# Fitting an antibody to a Bacteroidia zinc-binding protein

The starting design is an antibody Fv that sits against a helical face of a zinc-binding protein from Bacteroidia. All structures and outcomes here come from computation, and no affinity has been measured.

Target: MEAKLSGCDKKSVKVVFACSGTADVGELSDLVARKLQKKMKVQMKCLASVGAGVPEMIDSIRGAKILVIDGCSKDCGKLILCKNEISDFTHLRLTELGYTKGATLADAHNVDAVYEVASALL

Starting design: VH: EVQLQQSGAELVRPGASVKLSCTASGFTLKYYYMHWVKQRPEQGLEWIGRIDPRVGSTEYDPSFQGKATITADTSSNTAYLELSSLTSEDTAVYYCTRANFGKGLVMDYWGQGTSVTVSS VL: DIQMTQSPASLSASVGETVTITCRASGNVNGYLAWYQQKQGKSPQLLVYNANKLADGVPSRFSGSGSGTQYSLKINSLQPEDFGSYYCQHNYTISSYTFGGGTKLEVK

In silico complex, binder last:
Amino acid sequence: MEAKLSGCDKKSVKVVFACSGTADVGELSDLVARKLQKKMKVQMKCLASVGAGVPEMIDSIRGAKILVIDGCSKDCGKLILCKNEISDFTHLRLTELGYTKGATLADAHNVDAVYEVASALL
Amino acid sequence: EVQLQQSGAELVRPGASVKLSCTASGFTLKYYYMHWVKQRPEQGLEWIGRIDPRVGSTEYDPSFQGKATITADTSSNTAYLELSSLTSEDTAVYYCTRANFGKGLVMDYWGQGTSVTVSS
Amino acid sequence: DIQMTQSPASLSASVGETVTITCRASGNVNGYLAWYQQKQGKSPQLLVYNANKLADGVPSRFSGSGSGTQYSLKINSLQPEDFGSYYCQHNYTISSYTFGGGTKLEVK
């Protein structure tokens, strides 16, 4: 229900995108984004809608505080936002924290650890 | 090569404060938690607290709340431990150590330790 | 808070012997259990992480095992450089990092 947000209130809107790829680090990024939405006033939004250039999605996030979580160096989430001329966001790449694609459990411990980092960035 | 270089030994009087430093080389501090650990003479290891240098957030063991202050400076790749209102109970070796997210936040590299002696 | 109970507190053994040190957590740490070695006058060094993974450069005579609340460090065929203190630690909760009380391994 984003239709009621005014332009003046967009600075208080917090949005998270996760690259929910098939790799373990992608699963971790997705689970962290879901925890952010559950535990904070953060809206997890559909990265695919941004990629498709859906105007309502692009308009809804323009001016919001955005966190993009990518699992690995392919940076799919970051690239999708940049291709749609959204450049004002914070980016968190899980492999920079030391997680290894193919050797990372998306368990409660790793979700909690990344959540602590991510929540402080929002 | 990963290294944590700690500041030199301190001899201080009761009631004073001391600030210890821990400079990282071979890795970028902001991607790791940095911990401080206390070891009194002939005793075990006590976790003091940790910092996330990227954002400055900290966690402390309750017994060190108000005693210890952990800070970090990512531009100098250095973490700090400040101990206030020193007493003889603070006489110990203090270690800095980094935690690796990809290894379950285990403390995978340790500094050489800084000896703090509190005497009147 | 999860408490770590380490046993034995001290242990005497000869070169060539095999020893086992145990660590019990007051709650499930789900394999987020590390072992550290501290030689006299030196800083601690990581031996094992995630219960059973050897840190880089650690000889294969060291091994970790366990799950849930009970964990062990085994040292096969003790070498002279293995004498010193050993500590377990959980890192399961991200807000607390409790160490065991330590085991001093001395030459017999």

Numbering runs sequentially along each chain, and binder residues are marked heavy or light.

Heavy Phe101 rests on the target's Leu97, Tyr99, Ala113 and Val117, while heavy Arg54 and Val55 cover the area around target Leu121. Heavy Tyr31 hydrogen-bonds to target Glu96. Heavy Leu105 and light Tyr32 and Asn91 gather around target His109, and light Ile94 lies along target Asp112, Ala113 and Glu116. Each round is compared with the parent sequence, the best design up to that point.

## Heavy T28K

Is heavy T28K likely to hurt the interaction? No, predicted binding stays about the same.

Neither threonine nor lysine makes a steady target contact from this CDR-H1 position, which probably explains why the added charge matters so little. Heavy Val55 loses touch with target Leu121, at no evident cost. The parent sequence stays.

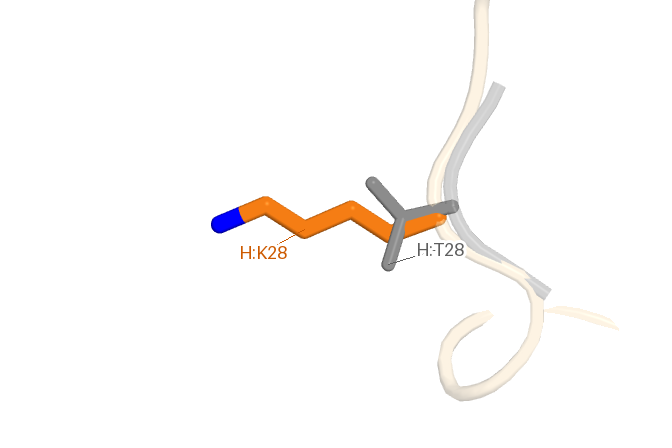
Heavy T28K has no target residue near enough to draw; close-ups show the old side chain in gray, the new in orange and target residues in blue. Only one of the repeated predictions is pictured each time, with dashes for its possible hydrogen bonds; the text counts only contacts that most of the models share.

## Light Y32F

Does light Y32F improve binding, or is it a liability? It is predicted to be a major liability, and is dropped.

In CDR-L1, light Tyr32 hydrogen-bonds to target Asp107 and leans against target His109. Phenylalanine keeps the ring but lacks the hydroxyl, and the variant cannot be placed reliably on the target. The bond to Asp107 therefore looks like an important anchor.

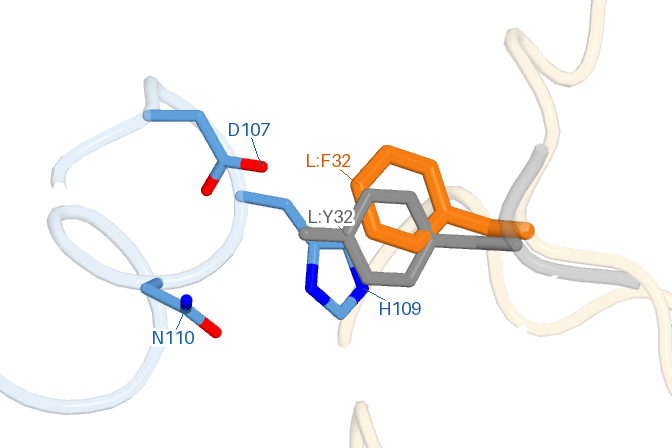
Light Y32F beside target Asp107, His109 and Asn110.

## Heavy V106P

Does heavy V106P make a stronger binder, a weaker one, or no change? A much weaker one, by prediction, so valine stays.

Heavy Val106 has no lasting contact with the target, yet the proline variant yields no trustworthy binding arrangement. Contacts do not explain this. Proline restricts the backbone and removes an amide hydrogen, so it may distort CDR-H3.

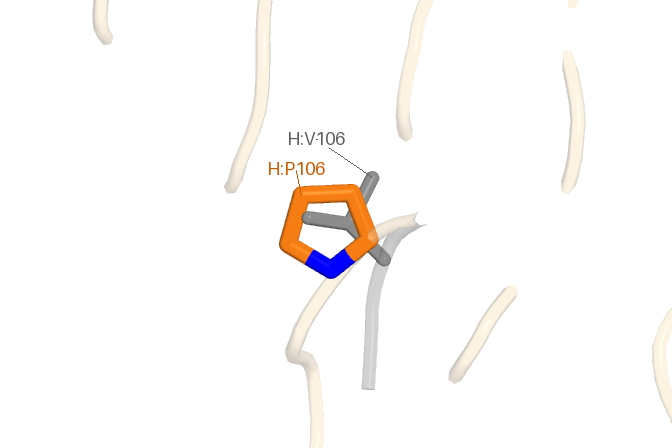
Heavy V106P laid onto the parent sequence's pose, with no target residue close enough to draw.

## Heavy D52Q

Would heavy D52Q be preferred over the parent sequence? Yes, it is predicted to bind better.

Heavy Asp52, in CDR-H2, only grazes target Val117, whereas the longer glutamine settles against it. Heavy Tyr31 also reaches target Leu97, and heavy Tyr33 gains packing and a hydrogen bond with target Glu116. Removing a negative charge near that glutamate plausibly helps, as does the extra reach. This variant becomes the parent sequence.

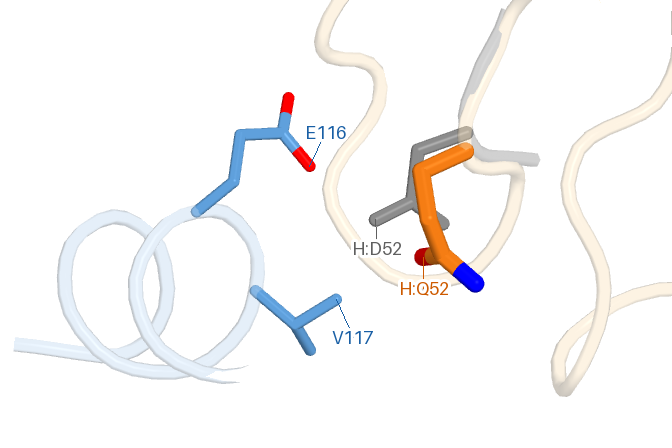
Heavy D52Q beside target Glu116 and Val117.

## Heavy T28K and L105F

Does binding get worse or better with heavy T28K and L105F together? Better, the prediction says.

Heavy Lys28 again stays clear of the target. In CDR-H3, heavy Leu105 touches only target His109, while phenylalanine's broader ring extends to Asn110 and Ala113. Since T28K alone was neutral on the earlier parent sequence, the ring is the likelier source of the gain.

Elsewhere, heavy Val55 meets target Val117, heavy Ser57 meets target Glu116, and heavy Glu59 comes close to that same negative charge. Heavy Tyr33 loses its packing on Glu116, and light Asn91 its backbone hydrogen bond to His109. Both replacements are carried forward.

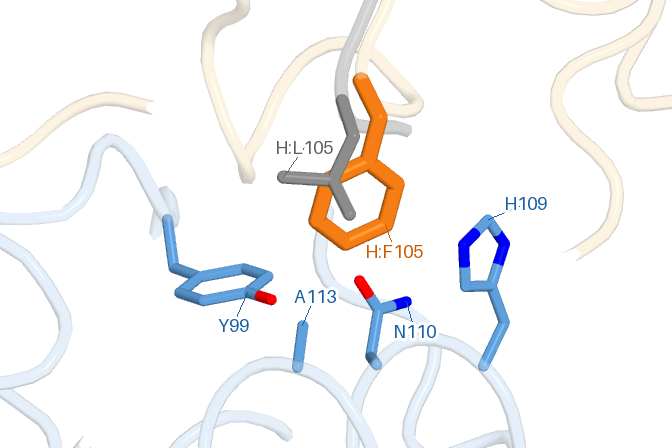
Heavy L105F beside target Tyr99, His109, Asn110 and Ala113.

## Heavy Y33K and R50E

Is binding better after heavy Y33K and R50E, or not? No, it is predicted to be far worse, and neither is kept.

In the parent sequence, target Glu116 takes a hydrogen bond from heavy Tyr33 and forms a salt bridge with heavy Arg50. The variant has no dependable pose. Glutamate at heavy 50 probably turns attraction into repulsion, and the new lysine apparently cannot compensate, though the two effects are not separated.

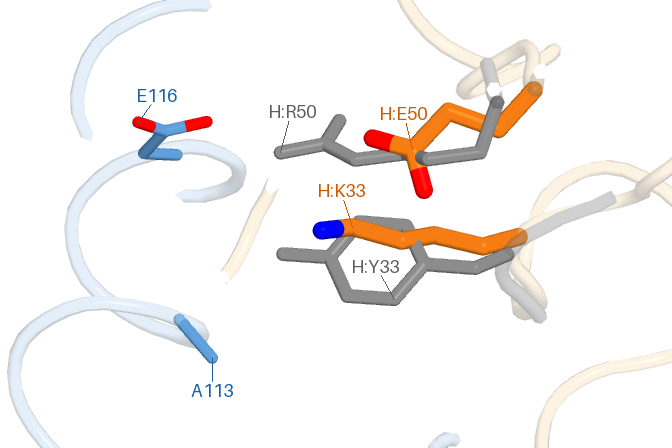
Heavy Y33K and R50E beside target Ala113 and Glu116.

## Heavy Q52L

Should we expect heavy Q52L to hurt the interaction? Yes, predicted binding falls sharply, so glutamine stays.

Leucine still sits against target Val117, but the neighbors suffer: heavy Val55 leaves Val117, and heavy Ser57 and Glu59 draw away from target Glu116. With aspartate also inferior, the position seems to favor a long, neutral, polar side chain. Branched leucine may disturb how CDR-H2 lies.

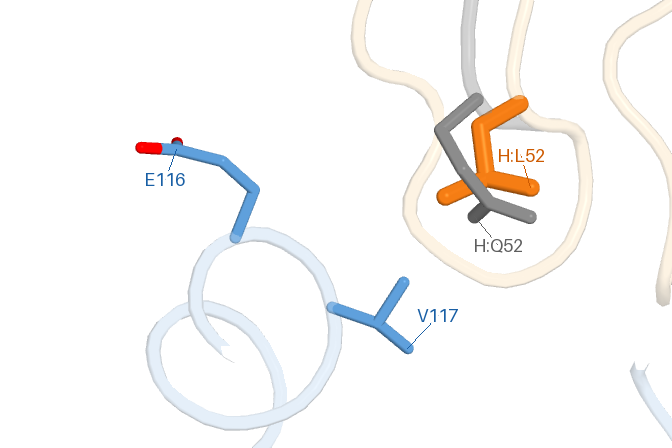
Heavy Q52L beside target Glu116 and Val117.

## Heavy Y31R

Is heavy Y31R an improvement or a liability? A serious liability in the prediction, and it is discarded.

Heavy Tyr31, in CDR-H1, hydrogen-bonds to target Glu96 and lies against both Glu96 and Leu97. Arginine might seem a natural partner for glutamate, but its hydrogen bonds go to the backbone of target Thr95 and Glu96. It keeps the Glu96 packing and gives up Leu97, while heavy Arg54 slips off target Leu121. The new polar contacts apparently cannot repay the lost nonpolar ones.

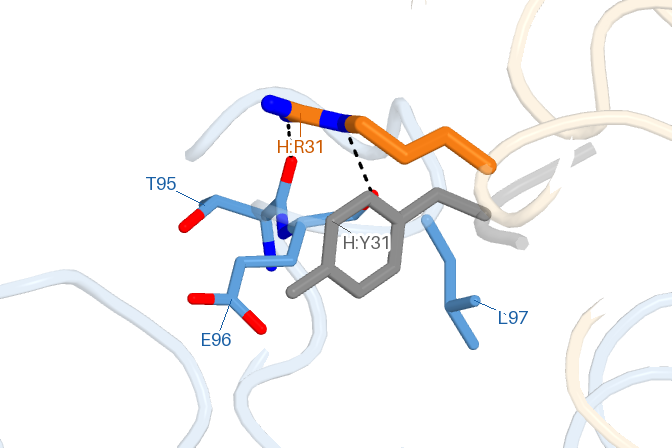
Heavy Y31R beside target Thr95, Glu96 and Leu97.

## Heavy R54K and light Y92N

Stronger, weaker or unchanged: where do heavy R54K and light Y92N land? Far weaker in computed binding, so the parent sequence stands.

Heavy Arg54 hydrogen-bonds to the backbone of target His91 and rests on Leu121. Lysine keeps the charge but only brushes Ala120 and Leu121. In CDR-L3, light Tyr92 has a backbone hydrogen bond to target His109, which asparagine hardly reaches.

Heavy Tyr31 also loses target Glu96, and heavy Val55 loses Val117, despite new packing on target Ala113 and Glu116. Either replacement, or both, could be responsible.

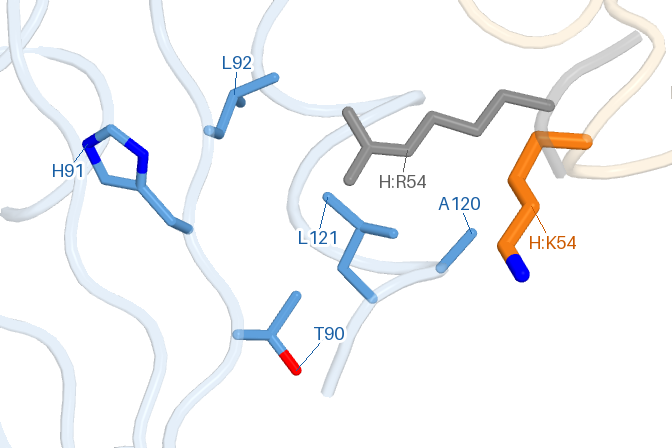
Heavy R54K beside target Thr90, His91, Leu92, Ala120 and Leu121.

## Heavy Q52L and F105L

Would a variant with heavy Q52L and F105L be preferred? No, the parent sequence is predicted to bind far better, and is retained.

Heavy Leu52 keeps the contact with target Val117, but heavy Val55 and Ser57 again lose their hold on Val117 and Glu116. Heavy Leu105 gives up target Asn110 and Ala113, keeping only His109. Heavy Tyr33 and light Asn91 regain their earlier contacts without rescuing the design. Q52L alone was already very costly, so the share due to F105L is unclear.

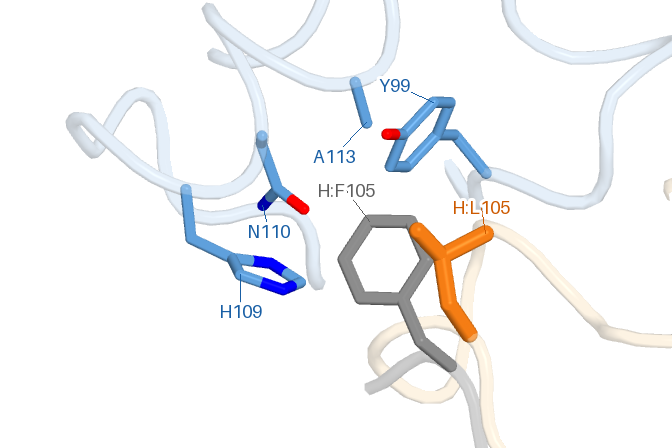
Heavy F105L beside target Tyr99, His109, Asn110 and Ala113.

## Heavy V55M and G102D

Do heavy V55M and G102D make binding worse or better? Much worse, according to the model, and both are dropped.

Heavy Val55 fits against target Val117, Ala120 and Leu121, while heavy Gly102 skims target Leu97, Gly98 and Tyr99. The variant finds no convincing placement. Methionine may be too long for its patch, or aspartate may force bulk and charge into a tight spot; this round cannot tell which.

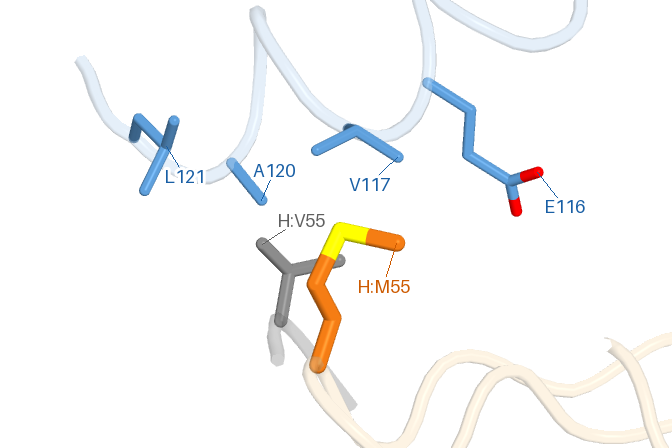
Heavy V55M beside target Glu116, Val117, Ala120 and Leu121.

## Light I94P

Is binding any better after light I94P? No, it is predicted to be worse, so isoleucine stays.

Light Ile94, in CDR-L3, spans target Asp112, Ala113 and Glu116. Proline leaves them and touches His109 instead. Light Asn91 recovers its backbone bond to His109, and heavy Glu59 moves away from Glu116, but these gains seem not to offset the lost coverage of the helix.

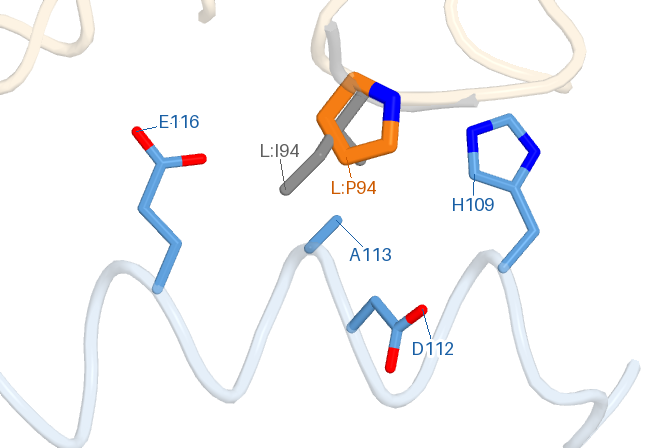
Light I94P beside target His109, Asp112, Ala113 and Glu116.

## Heavy Y31F

Is heavy Y31F likely to weaken the interaction? No, computed binding is about the same, and the parent sequence is unchanged.

Phenylalanine loses the hydrogen bond to target Glu96 but preserves the packing on Glu96 and Leu97. Alongside the arginine result, this suggests that the ring is what counts here. Light Tyr32, by contrast, could not spare its hydroxyl.

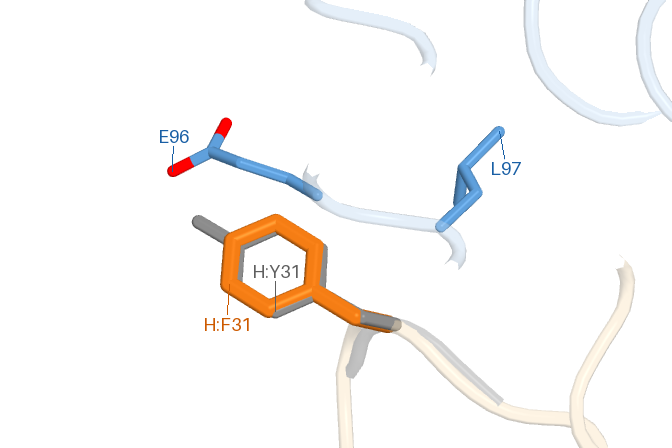
Heavy Y31F beside target Glu96 and Leu97.

## Heavy R54L and N100L

Do heavy R54L and N100L improve binding, or are they a liability? They are a predicted liability, and neither is adopted.

Heavy Leu54 lies against target Ala120 and Leu121 but cannot make arginine's hydrogen bond to the His91 backbone. In CDR-H3, heavy Asn100 only skirts target Leu97 and Gly98, while leucine presses on Gly98.

Heavy Tyr31 trades target Glu96 for Val117, heavy Val55 leaves Val117, and heavy Gln52 and Val55 meet Glu116. A similar shift accompanied R54K, hinting that arginine holds the heavy loops in position, although neither round tests that alone.

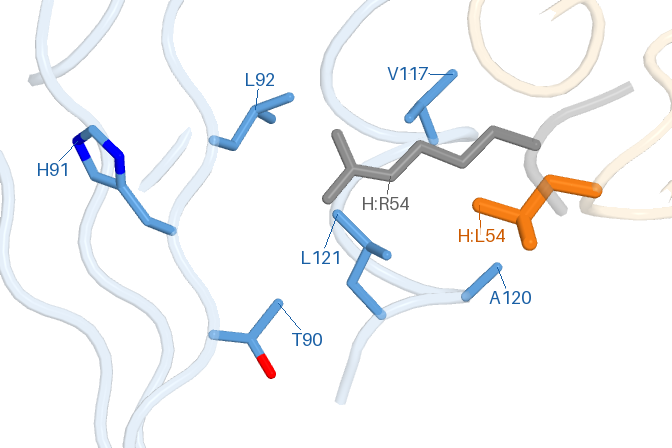
Heavy R54L beside target Thr90, His91, Leu92, Val117, Ala120 and Leu121.

## What this target wants

The best design carries heavy T28K, D52Q and L105F. It is predicted to bind far better than the start, with a confidently modelled interface.

Final design: VH: EVQLQQSGAELVRPGASVKLSCTASGFKLKYYYMHWVKQRPEQGLEWIGRIQPRVGSTEYDPSFQGKATITADTSSNTAYLELSSLTSEDTAVYYCTRANFGKGFVMDYWGQGTSVTVSS VL: DIQMTQSPASLSASVGETVTITCRASGNVNGYLAWYQQKQGKSPQLLVYNANKLADGVPSRFSGSGSGTQYSLKINSLQPEDFGSYYCQHNYTISSYTFGGGTKLEVK

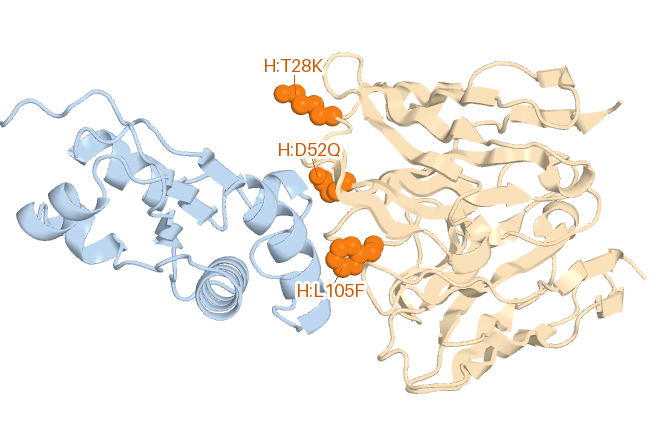
The final complex, with the target in pale blue, the binder in pale orange and side chains that differ from the start as orange spheres.

The predictions favor close coverage of the target helix running from His109 to Leu121. That means aromatic rings at heavy 101 and probably 105, isoleucine at light 94, and neutral, polar glutamine at heavy 52, with heavy Val55 alongside. At heavy 31, either tyrosine or phenylalanine serves against target Glu96 and Leu97.

They also favor keeping the polar anchors. The clearest is light Tyr32 with target Asp107. Heavy Tyr33 and Arg50 at target Glu116, heavy Arg54 at His91 and light Tyr92 at His109 look valuable too, though each was replaced only as part of a pair.

The predictions argue against proline at heavy 106 or light 94, aspartate or leucine at heavy 52, arginine at heavy 31 and, probably, added negative charge facing target Glu116.